Sequence variants of a nanobody against a cysteine methyltransferase

The target is a cysteine methyltransferase from Halomonadaceae.

Target sequence: MRAQLREQVTTIIARIPSGRVTTYGRIAKMTEGATARSVGAVLRTLPAGHQLPWYRVVAAGGRLADHEGAVEQRQQLAAEGIMFDERGRIPSHYFWPD

Starting nanobody, numbered sequentially along the chain: EVQLVESGGGLVQPGGSLRLSCAASGFTFSYSLMSWVRQAPGKGLEWVAVILDDGEFIDYVDSVKGRFTISRDNAKKSLYLQMNSLRAEDTAVYYCARHKNEFGPFSIDHLVRGQGTLVTVSS

This is the structural model for those sequences.
């Protein structure tokens, strides 16, 4: 049975290992028809109180959220052992999947 | 200046239908992720439906699936919500909303909303 796009996206997000990150575009490539933009739409419409590791999803080049949520995202990733570069971006060796 | 003006609300009996409209201006509507959100009396704001700029992604909260249809007309800079089989629990102020952020998680506080339109479902 073909899963809905939202379910495909949330399943992939749930599987990102602790201490690793991926991008909206990489998630999209693992689905049947999502784009980076529609992956973003899924994240922006998750219900309050969800348990997904949203903070492990970053923009291309390792950029964090483009709003004040970036503070929490950075804190969560740092707690998982991620070391940011001089520009506050995530080095490529943290990216999942290999 | 960003403006979102909702209309089409009113009093309707259970099982009835309403069509909400939203006129948008002051931003590039055709490139914007748009949603309907609602607030029931004494409750917090709830996301109801979302539509991507070209309509390629549409989704709904489970409680309205099969009853509500979101749509947009980019040429008219308009967003719509067709509401069928209305129930008392659908009673709320409905807001047309533009998502401000492109990256990061859901944040209801990063929505630009209009004044809302009241939908009352009552016998």
């Amino acid at each position: 049975m073909r899963a809905q796009l939202r379910e495909q996206v949330t399943t992939i997000i749930a599987r990102i290992p602790s201490g690793r990150v991926t991008t909206y575009g990489r998630i999209a490539k693992m689905t049947e028809g999502a784009t980076a933009r529609s992956v973003g739409a899924v994240l922006r419409t998750l219900p309050a109180g969800h348990q997904l590791p949203w903070y492990r999803v970053v923009a291309a080049g390792g950029r964090l959220a483009d709003h004040e949520g970036a503070v929490e995202q950075r804190q969560q990733l740092a707690a998982e052992g991620i070391m940011f570069d001089e520009r506050g971006r995530i080095p490529s060796h943290y990216f999942w999947p290999d | 200046e960003v403006q979102l003006v909702e209309s089409g609300g009113g009093l309707v009996q259970p099982g009835g239908s309403l069509r909400l409209s939203c006129a948008a201006s002051g931003f590039t509507f055709s490139y914007s992720l748009m949603s309907w959100v609602r607030q029931a009396p004494g409750k917090g704001l709830e996301w109801v439906a979302v539509i991507l700029d070209d309509g390629e992604f549409i989704d709904y909260v489970d409680s309205v699936k099969g009853r509500f249809t979101i749509s947009r007309d980019n040429a008219k800079k308009s967003l719509y919500l067709q509401m069928n089989s209305l129930r008392a629990e659908d009673t709320a102020v409905y807001y047309c909303a533009r998502h401000k952020n492109e990256f990061g998680p859901f944040s209801i506080d990063h929505l630009v909303r209009g004044q809302g339109t009241l939908v009352t479902v009552s016998s």

All structures and mutation effects here are inferred from computational predictions, not measured.

1. What do H99D, E102D and P105A, written here as H99->D, E102->D and P105->A, do in the binder's CDR3 loop? Result: Predicted binding is greatly reduced, and the starting design remains the template. In that design, H99 rests against target R44, E102 grazes the same arginine, and P105 lies against target W54. The variant cannot be placed on the target with confidence, so its contacts cannot tell us which mutation is responsible.

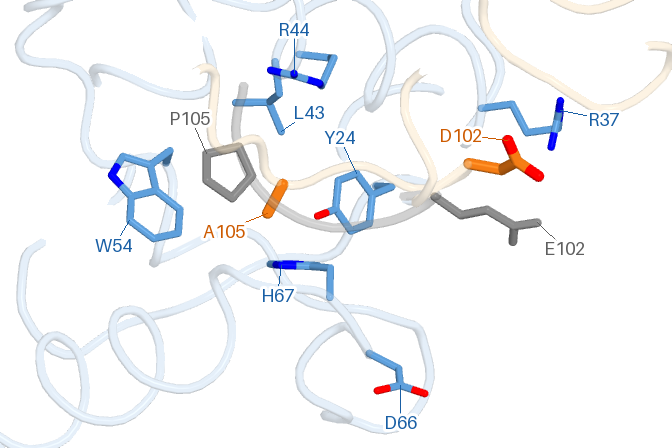
Binder P105->A and E102->D near target R44 and W54, with old side chains in gray, new ones in orange and target residues in blue. The close-ups each come from a single predicted structure, whose polar contacts are dashed; some don't hold up in repeat predictions, and the text doesn't count them.

2. How does F106->P in CDR3 fare? Result: The variant comes out far ahead in the prediction and becomes the template. The phenylalanine meets target L46, while the proline also reaches target H50 and W54. Elsewhere, binder E102 gains a salt bridge to target R37, and binder N101 a hydrogen bond to the backbone of target D66. Proline's compact ring may fit this patch better while holding the loop in a useful shape.

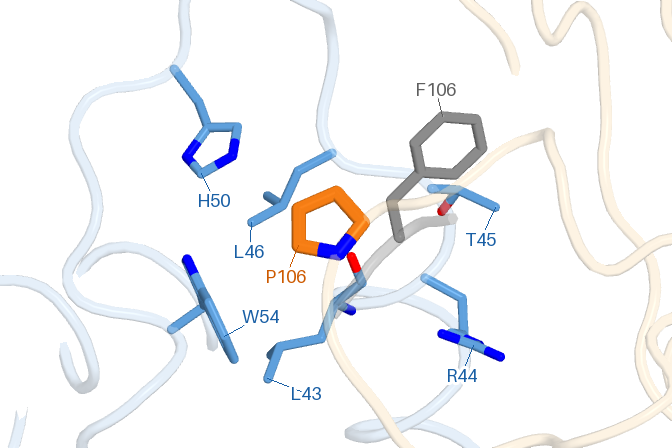
Binder F106->P beside target L46, H50 and W54.

3. What happens with N101->G and S107->G in CDR3? Result: Predicted binding is essentially unchanged, and the template stays. Both positions hydrogen-bond to target R44 through their backbones, which glycine can do too. The bond from N101 to target D66 disappears, while binder L33 picks up contact with target R44. The two side chains appear dispensable.

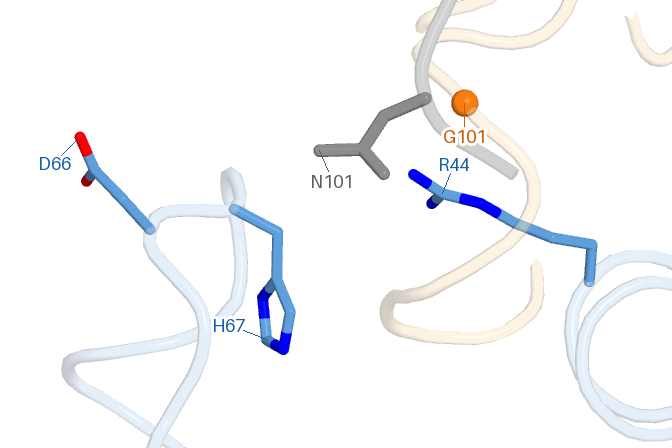
Binder N101->G with target R44, D66 and H67.

4. What is the effect of G104->H in CDR3? Result: It is computed to be strongly unfavorable and is dropped. The glycine backbone hydrogen-bonds to target Y24. Histidine loses that bond and lies against target A65 and G69, and neighboring binder P105 loses its backbone bond to target R44. A side chain here may disturb how the loop sits.

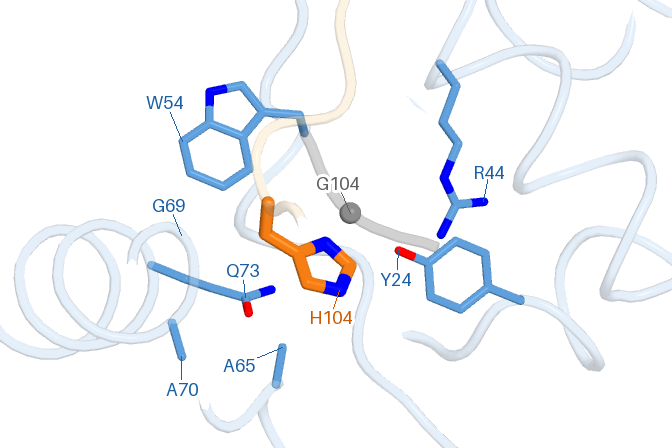
Binder G104->H among target Y24, A65 and G69.

5. How do Y31->W in CDR1 and N101->D in CDR3 compare with the template? Result: The variant is predicted to bind more weakly, so neither is kept. Tryptophan leans on target R37 as tyrosine does. Aspartate keeps the backbone bond to target R44 and adds a salt bridge, but lacks the bond to target D66. Binder L52 and F103 lose touch with target S38 and G40, respectively. The cause is unclear, but a new salt bridge evidently does not guarantee a gain.

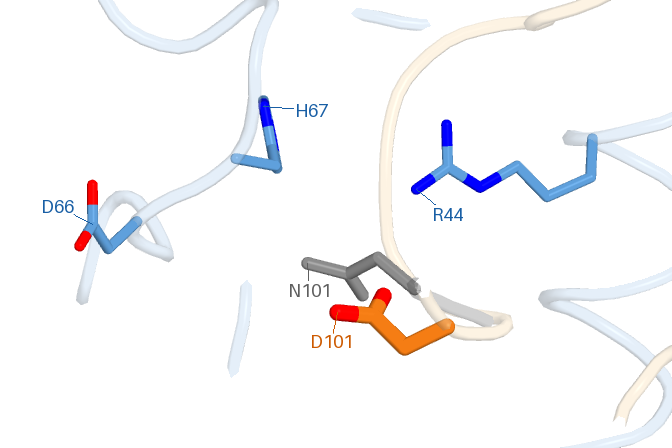
Binder N101->D near target R44, D66 and H67.

6. What follows from Y31->H, D53->H and G104->E, one in each CDR? Result: This variant falls far behind the template in the prediction. Position 31 lets go of target R37, and position 53 trades its salt bridge with that arginine for simple contact. E104 engages target R44 and H67 in place of Y24. Replacing G104 is a plausible cause, given variant 4, though it is not isolated here.

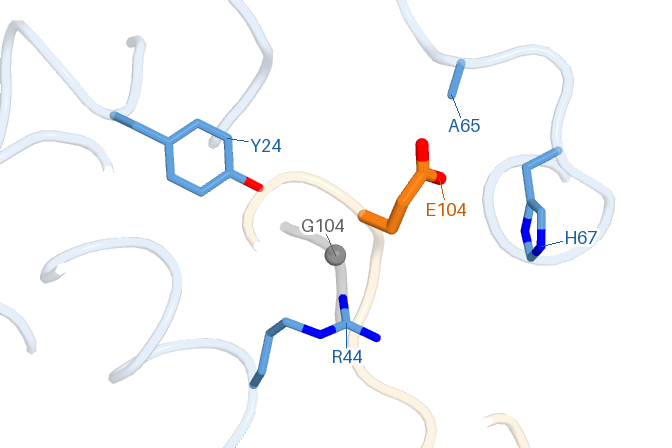
Binder G104->E with target Y24, R44 and H67.

7. What about F103->I with P106->S in CDR3? Result: Predicted binding is sharply reduced, and the template stands. F103 normally fits against target Y24, A36, R37 and G40, and P106 against target L46, H50 and W54. In the variant the binder shifts, leaving isoleucine on target W54 and serine on target A48. The original rings may help anchor the loop, but their roles cannot be separated here.

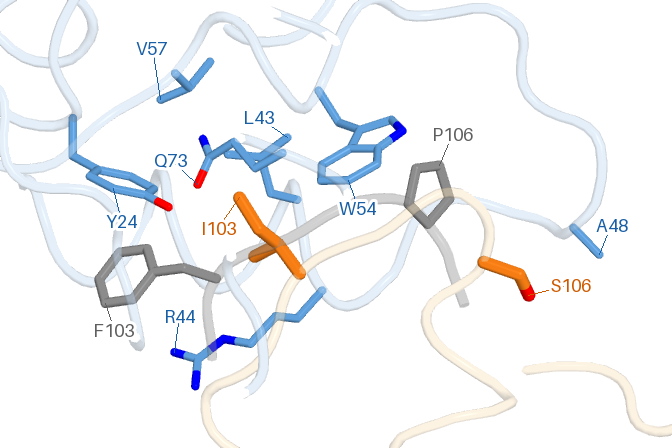
Binder F103->I and P106->S near target Y24, A48 and W54, with the old binder overlaid on the new pose.

8. How does G104->L in CDR3 affect the design? Result: It is predicted to bind much more weakly, so glycine stays. Leucine contacts target R44 and H67, but the backbone bond to target Y24 is gone, and binder F103 comes away from target A36 and R37. Since histidine and leucine each fare badly alone, the loop probably needs glycine's small size or backbone freedom.

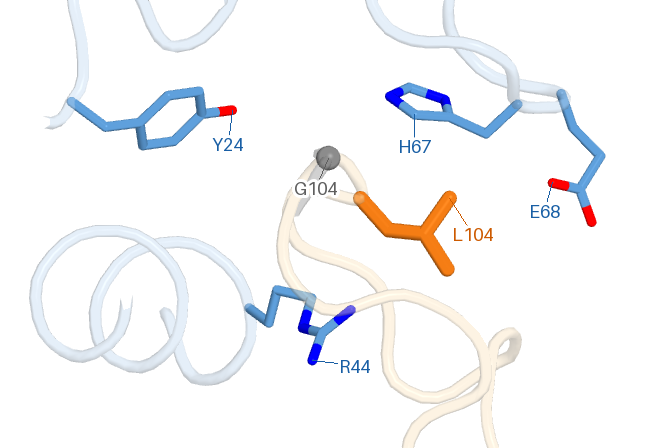
Binder G104->L near target Y24, R44 and H67.

9. What do Y31->G, L52->I and F103->L do across the three CDRs? Result: The combination is computed to be highly unfavorable and is set aside. G31 has no stable partner, and I52 only brushes target R37 and S38, where leucine sits firmly. L103 keeps target Y24 but leaves the target's A36, R37 and G40 for its A59, A65 and H67. Binder E102 also loses its salt bridge to target R37, suggesting a looser hold on that helix.

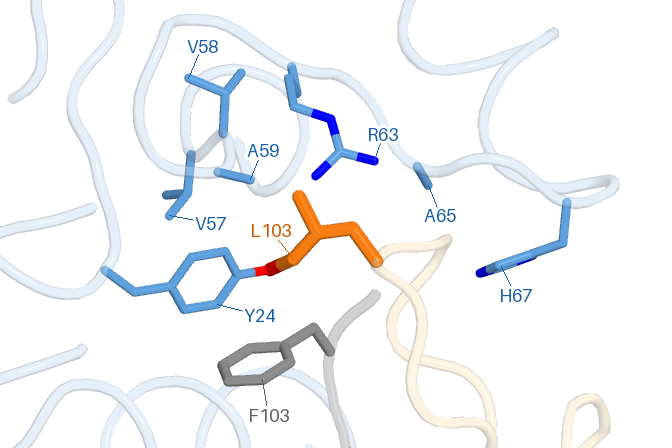
Binder F103->L among target Y24, A59, A65 and H67.

10. How do K100->F, N101->G and S107->G work together in CDR3? Result: Predicted binding is improved, and all three enter the template. K100 has no lasting contact, whereas phenylalanine lies against target E68, and binder H110 gains a hydrogen bond to that glutamate. G101 retains its backbone bond to target R44, though G107 now only skims it. The glycine pair made no clear difference in variant 3, which points to K100->F, at least in this background. Its ring may extend the interface by covering the nonpolar part of the glutamate.

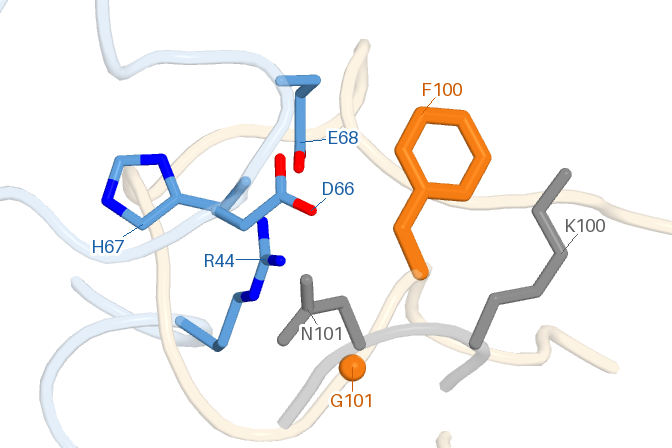
Binder K100->F and N101->G with target R44, D66, H67 and E68.

11. What does F103->G in CDR3 change? Result: The variant comes out behind in the prediction, and F103 is retained. Without the ring, contact with target Y24, A36, R37 and G40 is lost, and the backbone bonds to target H67 instead of R44. Binder F100 also leaves target E68. The aromatic side chain seems both to cover the target surface and to position its neighbors.

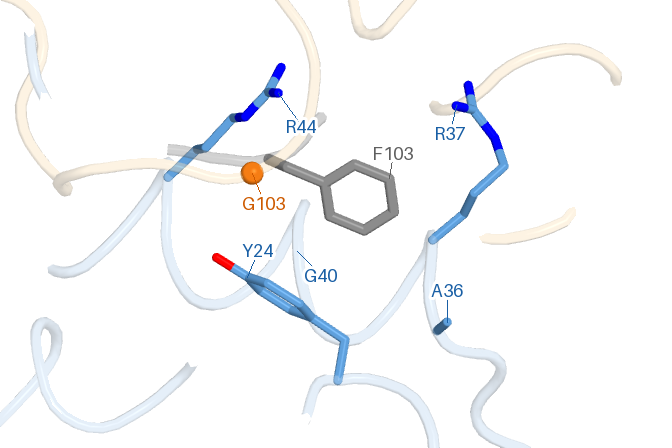
Binder F103->G beside target Y24, A36, R37 and G40.

12. Where do L33->Y in CDR1 and E56->M in CDR2 leave the design? Result: Predicted binding is reduced, so the template holds. Tyrosine keeps leucine's contact with target A41 but exchanges target R44 for R37, to which it hydrogen-bonds. Methionine loses glutamate's faint contact with target T35 and R37. Binder F100 and H110 both part from target E68, which may outweigh the new bond.

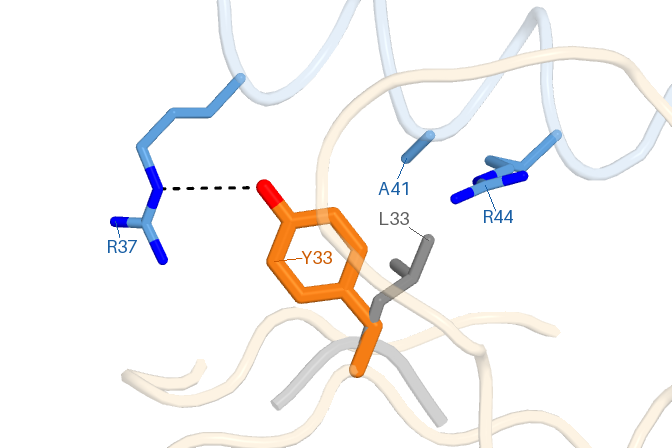
Binder L33->Y with target R37, A41 and R44.

13. What comes of Y31->K in CDR1 with D53->G in CDR2? Result: The variant is predicted to bind more tightly and becomes the template. Y31 only grazes target R37 by now, and lysine finds no regular partner. G53 gives up the salt bridge to target R37, but neighboring binder D54 takes it over. Glycine may let CDR2 present that aspartate more comfortably, although the contacts do not clearly explain the gain and neither mutation is tested alone.

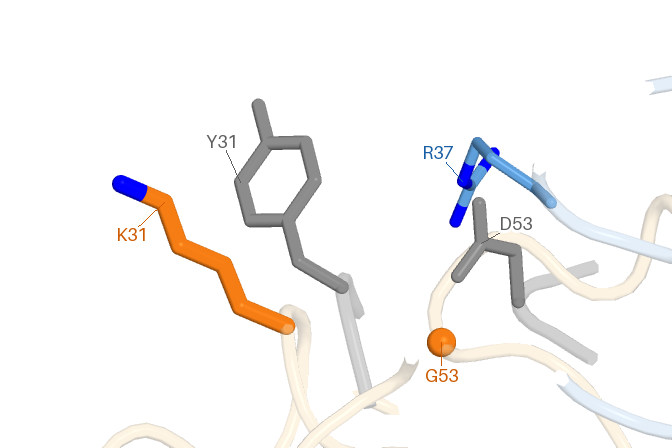
Binder D53->G and Y31->K around target R37.

14. How does the design respond to S35->K in CDR1 and E102->A in CDR3? Result: The pair is computed to be very unfavorable and is not carried forward. In the template, S35 lightly touches target T45 and E102 forms a salt bridge with target R37. No reliable binding arrangement emerges for the variant. Removing an acid and adding a base could each suit this arginine-bearing surface poorly.

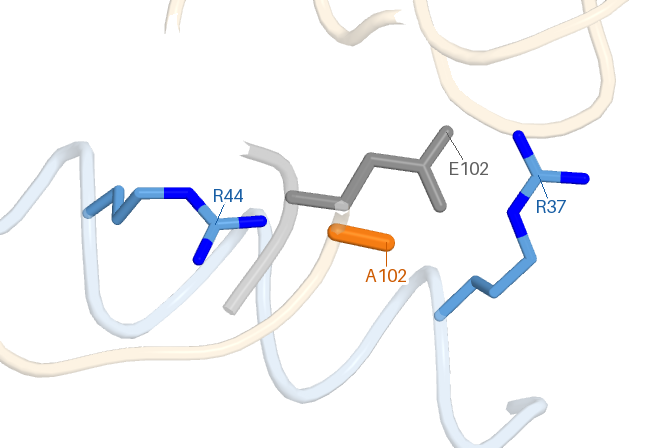
Binder E102->A near target R37 and R44.

15. What is the outcome of L52->Y in CDR2 with F103->Y and P106->H in CDR3? Result: The prediction puts this variant far behind the template. Y52 adds a hydrogen bond to target R37, but the binder shifts. Y103 keeps target Y24 while losing A36, R37 and G40, and H106 retains only target W54 from proline's patch. The larger, more polar CDR3 side chains may fit poorly, though no single mutation can be blamed.

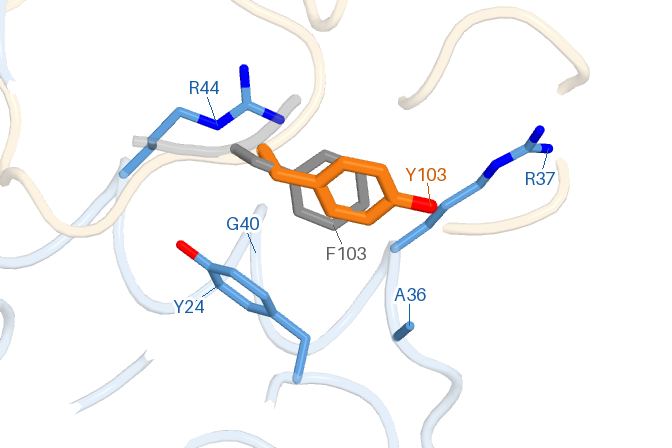
Binder F103->Y with target Y24, A36, R37 and G40.

16. What happens when L52->A in CDR2 joins P105->Y and H110->K in CDR3? Result: Much weaker binding is predicted, and none is kept. A52 no longer reaches target R37, and K110 loses histidine's hydrogen bond to target E68. Y105 still meets target W54 and G69, but lacks proline's contacts with target H67 and E68 and its backbone bond to target R44. Any of these losses could contribute.

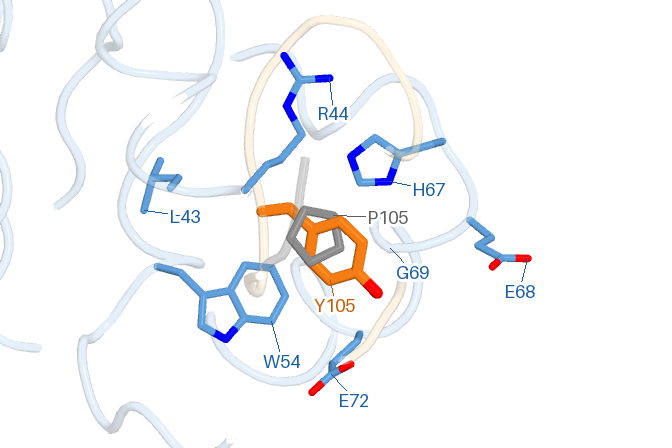
Binder P105->Y among target R44, W54, H67, E68 and G69.

17. How does P105->N in CDR3 fare on its own? Result: Predicted binding is greatly reduced, and proline stays. Asparagine hydrogen-bonds to target H67, but gives up target W54, E68 and G69 and the backbone bond to target R44. The salt bridge from binder D54 to target R37 also goes. A flexible polar side chain seems a poor substitute for a ring that both fills this site and constrains the loop.

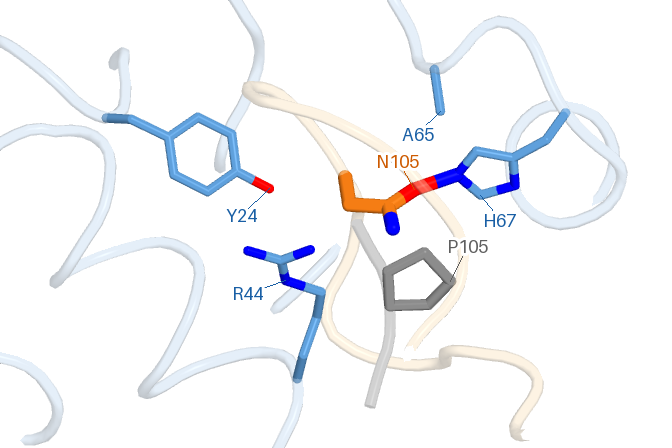
Binder P105->N near target Y24, R44 and H67, with the old binder overlaid on the new pose.

The best design overall is variant 13, which carries Y31->K, D53->G, K100->F, N101->G, F106->P and S107->G. It comes out far ahead of the start in the prediction, with a confidently modelled interface.

Final sequence: EVQLVESGGGLVQPGGSLRLSCAASGFTFSKSLMSWVRQAPGKGLEWVAVILGDGEFIDYVDSVKGRFTISRDNAKKSLYLQMNSLRAEDTAVYYCARHFGEFGPPGIDHLVRGQGTLVTVSS

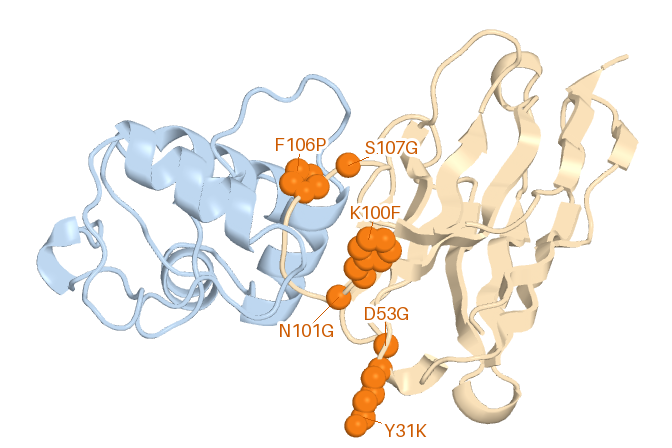
The whole final complex, with the target in pale blue, the binder in pale orange and side chains that differ from the start as orange spheres.

The predictions favor a binder built around a precisely shaped CDR3. Phenylalanine at 103 covers target Y24, A36, R37 and G40, and glycine at 104 allows a backbone bond to target Y24. Prolines at 105 and 106 both meet target W54, the first also reaching the target's H67 to G69 loop and the second its L43, L46 and H50. Target R44 takes hydrogen bonds from the CDR3 backbone, so glycine suffices at binder position 101.

Around this core, the favored design offers acids to the target's other interface arginines: binder D54 and E102 pair with R37, and binder D59 with R6. Binder F100 and H110 give target E68 an aromatic face and a hydrogen-bond partner. Hydrophobic binder residues L33, W47, V50, L52 and F57 line the target helix from R37 to T45. Several of these roles rest on modelled contacts alone, since binder W47, V50, D54, F57 and D59 are never varied.

The predictions argue most directly against adding a bulky side chain at binder position 104, removing the ring at 103, or replacing either proline. Variants that alter binder E102 also fare badly, though always alongside other mutations. A new hydrogen bond or salt bridge is not expected to help if it comes at the expense of the fit of CDR3.